Target, a TlpA family protein disulfide reductase from Burkholderiales: MHPQPKPTAPVSFVNGDGAPMQLDQLQGRVLLLNIWATWCAPCRQEMPSLDRLQAKLGGPDFEVVALSIDHDAKGLAQVKTFYSQVGIRHLRIFQDPTATAGFNLGTAGVPTTLLIDRQGRELGRLTGAAEWDSENAIKLVRSTLSP

Starting minibinder, 66 residues: MSNYEVAREAILSMSRESLERLIERMLAAGLTDPRRRSYARGYARALAEFGPVAEELKARFERALQ

Co-folded model of the target and the binder:
């Protein structure tokens, strides 16, 4: 966790219908922003736990934003295929066809997960996979949901 | 997976046009931020593995990283 929250860099992407979106359009919710790719084995391994976290805590105040950096229009199709194959049921599809999100956010690799407050400020980040529906992860997220 | 591995995957899978556009966006944003510089170093390292075709793109990053 950062001693002082920092504004998150601008990030643009598309949803599952290919409609353009920007990260700041999701302000008002606490976000768990996960930067991943279908070719990334540890990313694939943790995705079911992110889906379970979304099922448990997702709502008007919180969203897990699994943002793929699989590039171009093929990337969106690859994400859809992965969600179907793995049985992801609760996560929305988000994809950056330009693959610039990692650069904009200054990630050190994938997966990287950022915790973002309701005002769009980064509270902290983790590089590497985790069990996101663990008791500790749920406690961390719940601690951010107080106004 | 490291930024080098991310960059290597992009170089192997993107069209030349898309890769050039990505690199231009990174350079236009500037490389003064240490995290962005580290990201760009992953690309410079990965590009060194792809021979003379990639040398011009690599040189552009190295100049920006000075």

In the starting complex, the binder's N-terminus and first helix lay against target W39, C40, P42 and the T107–V110 loop, with the end of that helix reaching target H71. The second and third helices covered target T98, T100 and G102–N104, extending to G106 and R125. Nothing was assayed: all structures and effects on binding are model predictions. Each mutant was made from, and compared with, the best design so far, termed the incumbent.

## Mutant 1: A28S

The binder was altered by A28S, and its predicted grip on the target stayed about the same. Neither alanine nor serine at this helix 2 position made steady contact with the target, so the added hydroxyl had no evident partner there. The starting design remained the incumbent.

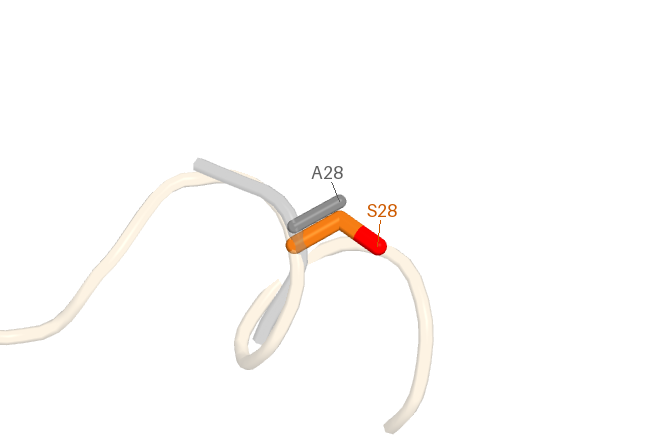
A28S, with no target residue close enough to draw; close-ups show the old side chain in gray, the new one in orange and target residues in blue. The close-ups each come from a single predicted structure, whose polar contacts are dashed; the text follows the consensus of the predictions, so the two can differ.

## Mutant 2: Y39W

Y39W was predicted to weaken binding. In helix 3, the binder's tyrosine had rested on target G102 and F103. Tryptophan kept these contacts and added hydrogen bonds to target G102 and T107, but binder R35 lost contact with target R125, and binder R36 lost its hydrogen bond to the target N104 backbone. The larger ring may have gained its bonds at its neighbors' expense. It was not kept.

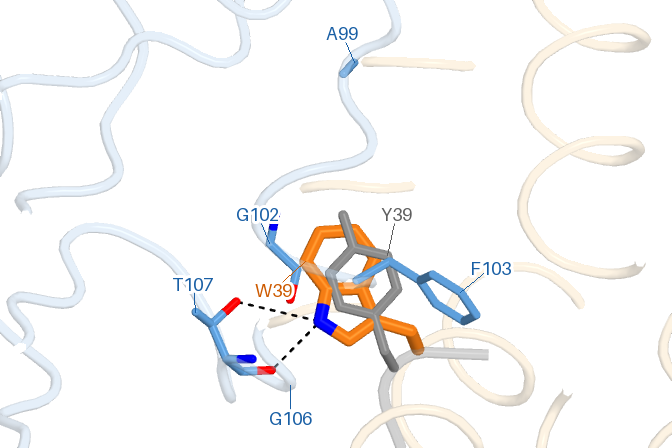
Y39W beside target A99, G102, F103, G106 and T107.

## Mutant 3: R25N+R35I

With R25N+R35I, modelled target engagement fell far below the incumbent's, and the pair was dropped. Binder R25 in helix 2 had lain against target T98 and T100, and R35 in helix 3 against G106 and R125. The mutant could not be placed reliably on the target. Losing the reach of the arginines may have outweighed any relief of repulsion near target R125, but the two changes could not be separated.

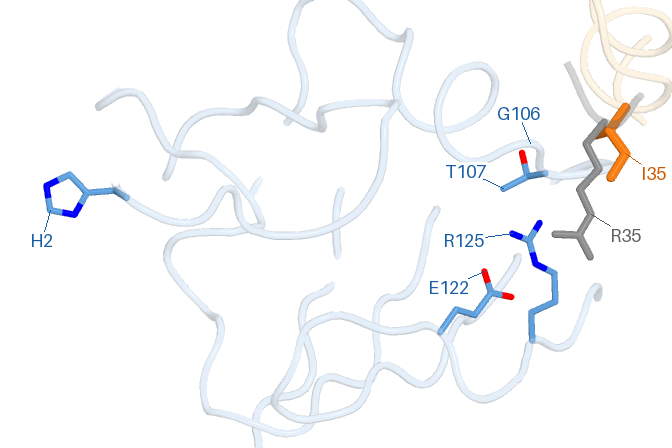
R35I with target H2, G106, T107, E122 and R125.

## Mutant 4: E9F+Y39T

Introduced into the binder, E9F+Y39T was a large predicted setback and was discarded. Binder E9 in helix 1 had leaned on target W39, while binder Y39 covered target G102 and F103. No dependable binding arrangement emerged. Threonine offers much less surface than tyrosine, a plausible cost, although the new phenylalanine could also have been responsible.

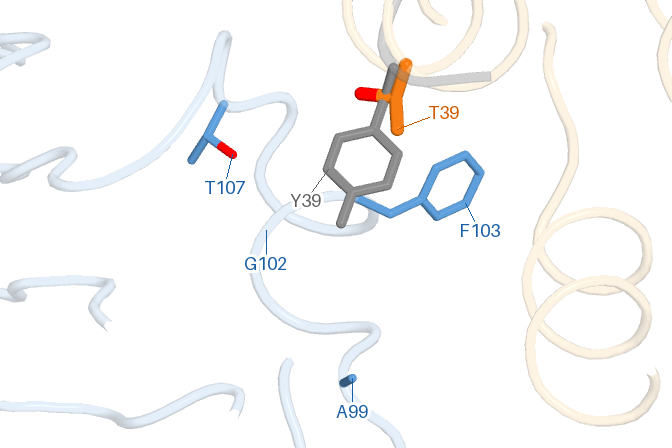
Y39T near target A99, G102, F103 and T107.

## Mutant 5: S13R

With S13R, the computed association improved. Serine at the end of helix 1 had hydrogen-bonded through its backbone to target H71. Arginine reached target W39, while binder M1 gained packing on target V110 and binder V6 on target G109. A long, flexible, positively charged side chain can lie favorably against an indole ring, which may explain the gain. This mutant became the incumbent.

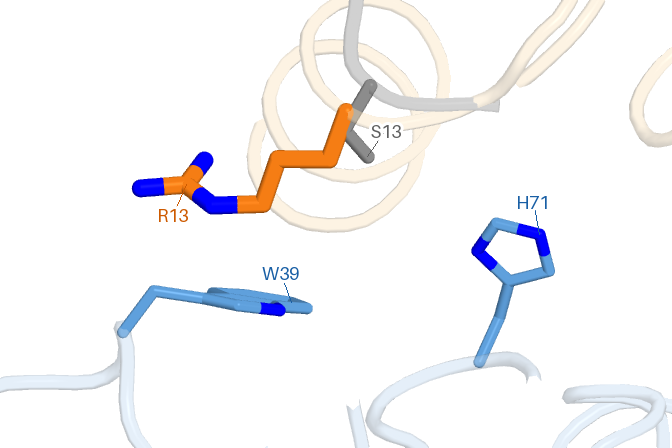
S13R with target W39 and H71.

## Mutant 6: E9Y+Y39V

The binder was altered by E9Y+Y39V, which greatly loosened its predicted grip. Tyrosine at binder position 9 touched target W39, as glutamate had. Valine at binder position 39 touched target F103 and G106 but no longer G102, and binder N3 lost its backbone hydrogen bond to target A108. Removal of the helix 3 aromatic ring was again a possible cause, though not an isolated one. Neither change was retained.

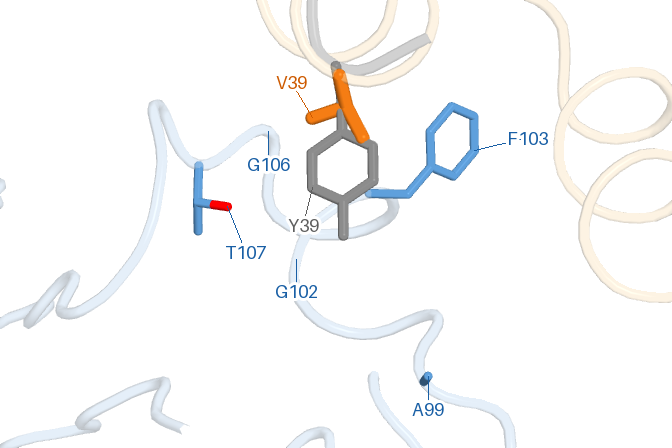
Y39V among target A99, G102, F103, G106 and T107.

## Mutant 7: R13W

The predicted effect of R13W was to weaken binding. Tryptophan hydrogen-bonded through its backbone to target H71, as serine once had, but did not reproduce arginine's packing on target W39. Binder V6 also lost contact with target G109. Bulk alone was apparently insufficient, and arginine's flexibility or charge may have mattered. R13 stayed.

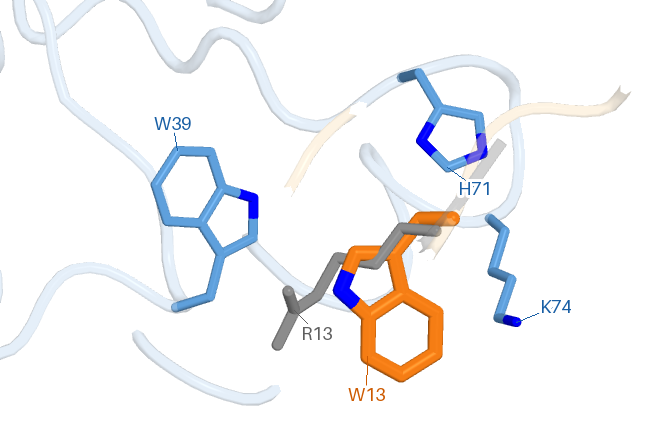
R13W near target W39, H71 and K74.

## Mutant 8: G42A

With G42A, modelled engagement was comparable to the incumbent's. Alanine generally suits a helix better than glycine, but neither residue at this helix 3 position steadily touched the target. Contact between binder V6 and target G109 disappeared at no evident cost. The incumbent was unchanged.

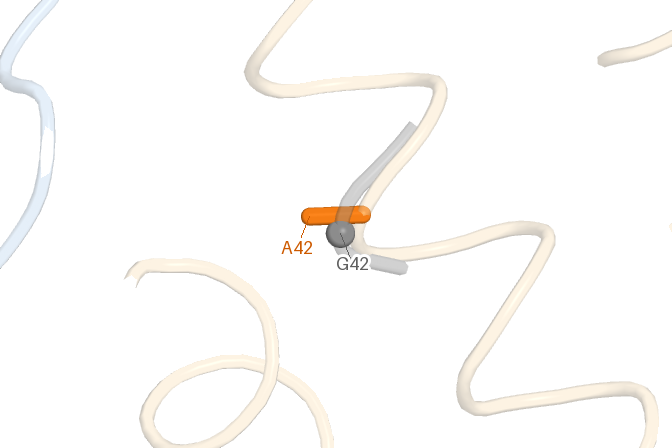
G42A, with no target residue within drawing range.

## Mutant 9: M14L+R36K

M14L+R36K was a severe setback for predicted binding and was not adopted. Binder M14, in the loop after helix 1, had rested on target H71. Binder R36 in helix 3 had packed against target F103 and hydrogen-bonded to the N104 backbone. The mutant's position on the target was too uncertain to assign contacts. Both changes look conservative, but leucine is branched and lysine lacks arginine's flat guanidinium group, so either could have spoiled the fit.

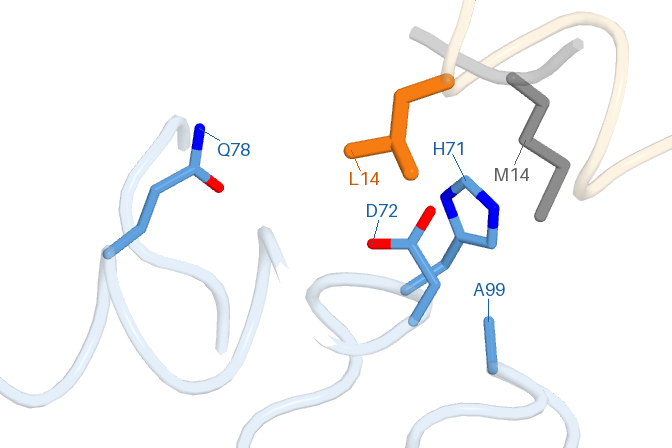
M14L, with the mutant laid onto the earlier design's pose, near target H71, D72, Q78 and A99.

## Mutant 10: A54S

With A54S, association was predicted to improve. This binder loop position had no steady target contact before or after. Elsewhere, the backbone bond from binder N3 to target A108 was lost, as was the packing of binder V6 on target G109 and binder R25 on target T100. The contacts did not explain the gain. The mutant, carrying S13R+A54S, became the incumbent.

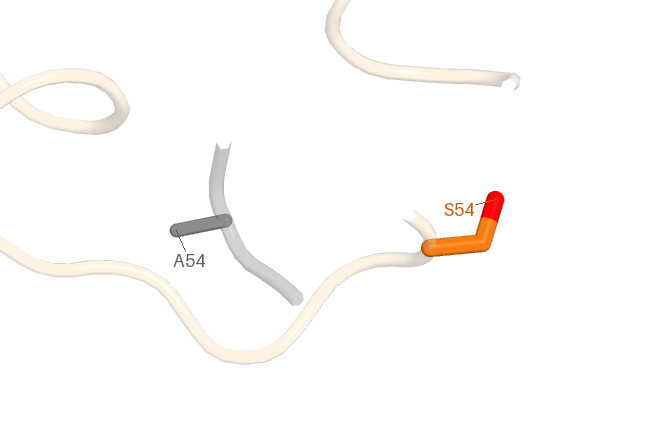
A54S, with the old binder laid onto the new pose and no target residue near enough to show.

## Mutant 11: M14Y+L31I

The binder was altered by M14Y+L31I, and its modelled grip loosened. Tyrosine kept methionine's contact with target H71 and added A99. Isoleucine, in the loop between helices 2 and 3, touched target F103 as leucine had. Binder N3 regained its backbone bond to target A108, and binder R25 its contact with target T100. These added contacts did not account for the decline, which could not be assigned to either change. Both were dropped.

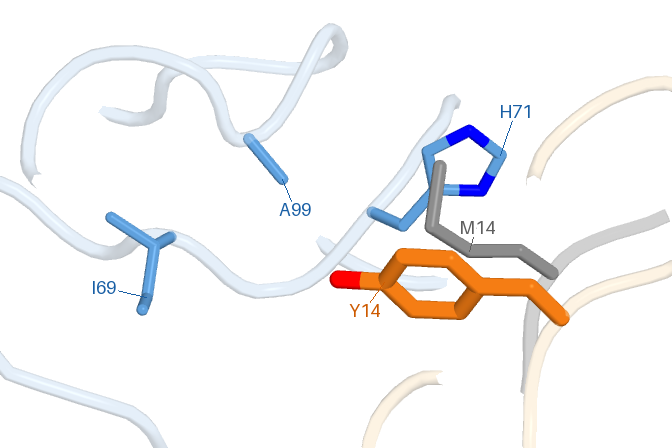
M14Y beside target I69, H71 and A99.

## Mutant 12: S18E+G42A

S18E+G42A was predicted to strengthen binding. Binder S18 in helix 2 had only grazed target H71, whereas the longer glutamate hydrogen-bonded to it, despite approaching the like charge of target D72. Binder A42 again made no steady target contact. Because G42A alone had been neutral in an earlier background, the glutamate was the likelier source of the gain. Both changes entered the incumbent.

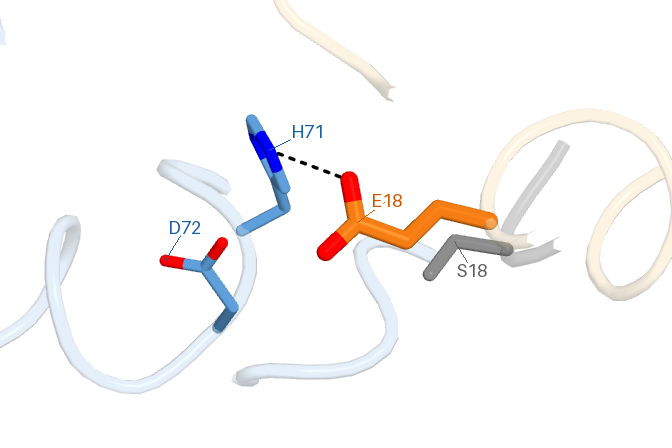
S18E with target H71 and D72.

## Mutant 13: I11M+A28S

Computed engagement with I11M+A28S was similar to the incumbent's. Neither position, in binder helices 1 and 2 respectively, held a steady target contact before or after. Binder M1 lost its packing on target V110 with little apparent consequence. The pair was not carried forward.

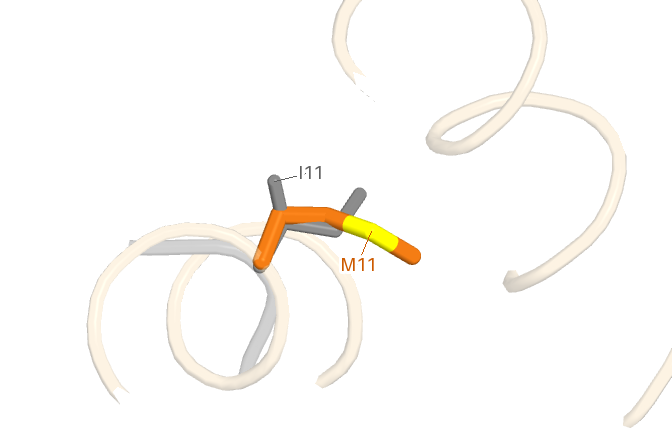
I11M, with no target residue close enough to appear.

## Mutant 14: P52R

Introduced into the binder, P52R was a neutral change for predicted binding. Neither proline nor arginine in this loop engaged the target steadily, so the new charge presumably found no partner. The incumbent stood.

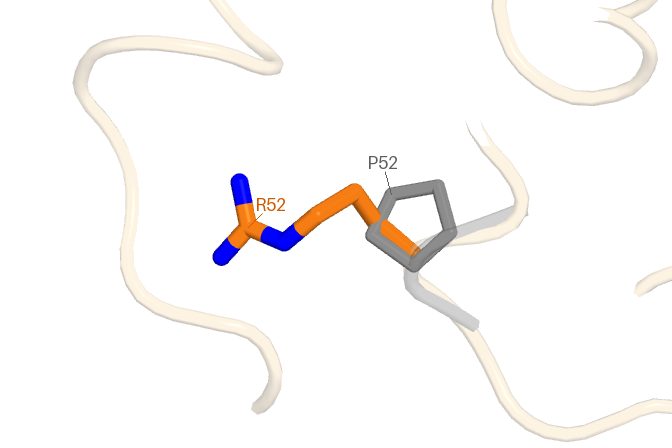
P52R, with no target residue in range.

## Mutant 15: L31Q

With L31Q, the modelled association deteriorated. Glutamine still touched target F103, but presented a polar amide where leucine had offered a hydrocarbon surface. This suggested a preference for nonpolar packing on the phenyl ring. Shape may also have mattered, since isoleucine had appeared in a weaker double mutant. Binder L31 was retained.

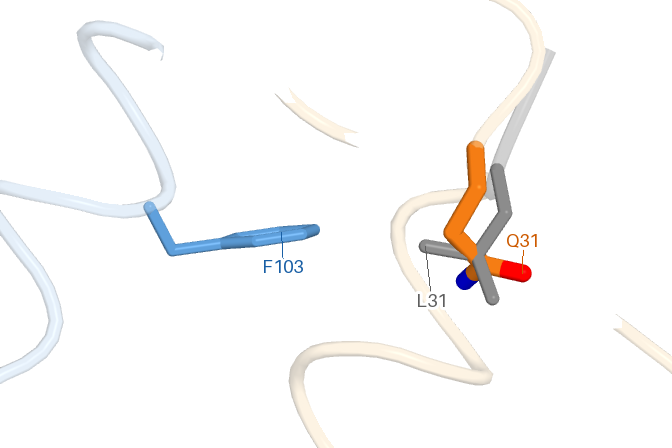
L31Q against target F103.

## Mutant 16: M26V+Y39V

The binder was altered by M26V+Y39V, and its predicted grip was thereby loosened. Valine at binder position 26 in helix 2 still met target F103, and valine at position 39 kept G102 and F103 while adding G106. Binder E18 gained packing on target H71 and binder Y43 on target F103, and binder R36 exchanged its bond to the target N104 backbone for another to the same residue. However, binder A29 and L31 both lost F103. The shorter side chains seemed to rearrange the cluster around that ring, and the pair was rejected.

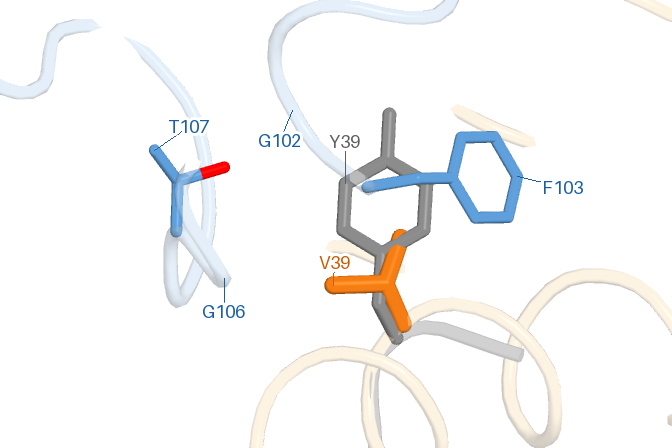
Y39V with target G102, F103, G106 and T107.

## Mutant 17: A28S

A28S, now made in the current incumbent, left predicted binding essentially as it was. Once again, neither side chain had steady contact with the target, and the change was not kept.

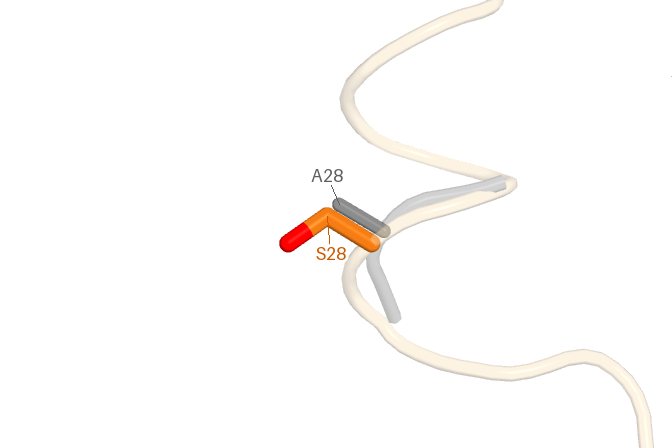
A28S, with no target residue near enough to draw.

## Mutant 18: L22Y+L31I

With L22Y+L31I, modelled engagement was reduced relative to the incumbent. Binder L22 in helix 2 had rested on target T100. Tyrosine kept that contact and added packing and a hydrogen bond to the backbone of target A99. Binder I31 still touched target F103, but binder A29 lost that ring and binder R36 lost its bond to the target N104 backbone. These losses may have outweighed the gains, though neither change was tested alone. The incumbent was retained.

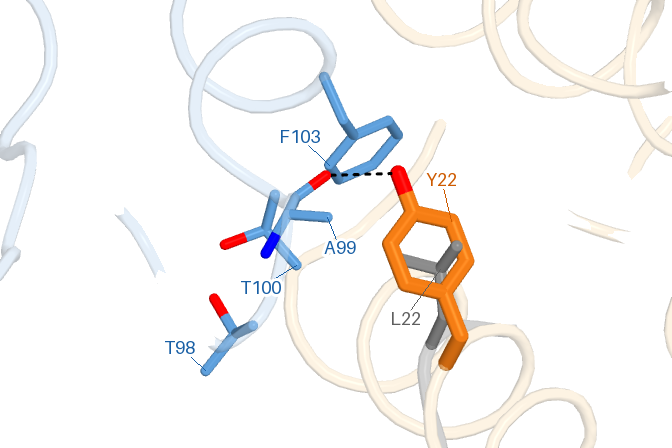
L22Y near target T98, A99, T100 and F103.

## Final design and target preferences

The best design was mutant 12, which carried S13R+S18E+G42A+A54S. It had a confidently modelled interface and was predicted to bind far better than the start.

Final sequence: MSNYEVAREAILRMSREELERLIERMLAAGLTDPRRRSYARAYARALAEFGPVSEELKARFERALQ

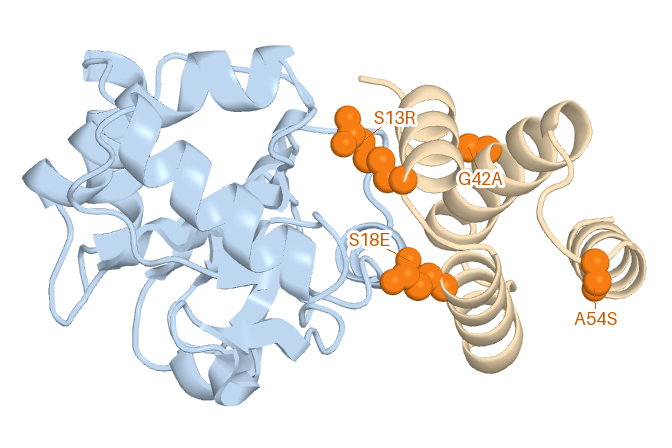
The whole final complex, with the target in pale blue, the binder in pale orange and side chains that differ from the start as orange spheres.

The predictions favored enclosing target F103 with binder M26, A29, L31, R36 and Y39, with R36 also bonding to the target N104 backbone. Tyrosine at binder position 39 was preferred to tryptophan, and leucine at 31 to glutamine. Small branched residues at 39 also fared poorly, although only in double mutants. Binder L22, R25 and R35 flanked this patch, at target T100, T98 and G106/R125 respectively.

At target W39, the predictions favored a long, flexible arginine at binder position 13 over serine or tryptophan, alongside binder M1, V6 and E9. Binder M1 and N3 hydrogen-bonded to the backbone of the target T107–V110 loop. Target H71 was met by binder M14 and appeared to favor a hydrogen-bonding partner with glutamate's reach at binder position 18.

Away from the interface, changes were mostly neutral, apart from the unexplained benefit of A54S. The predictions argued against polar or shortened side chains around target F103, and against larger aromatics that added contacts while established ones nearby were lost.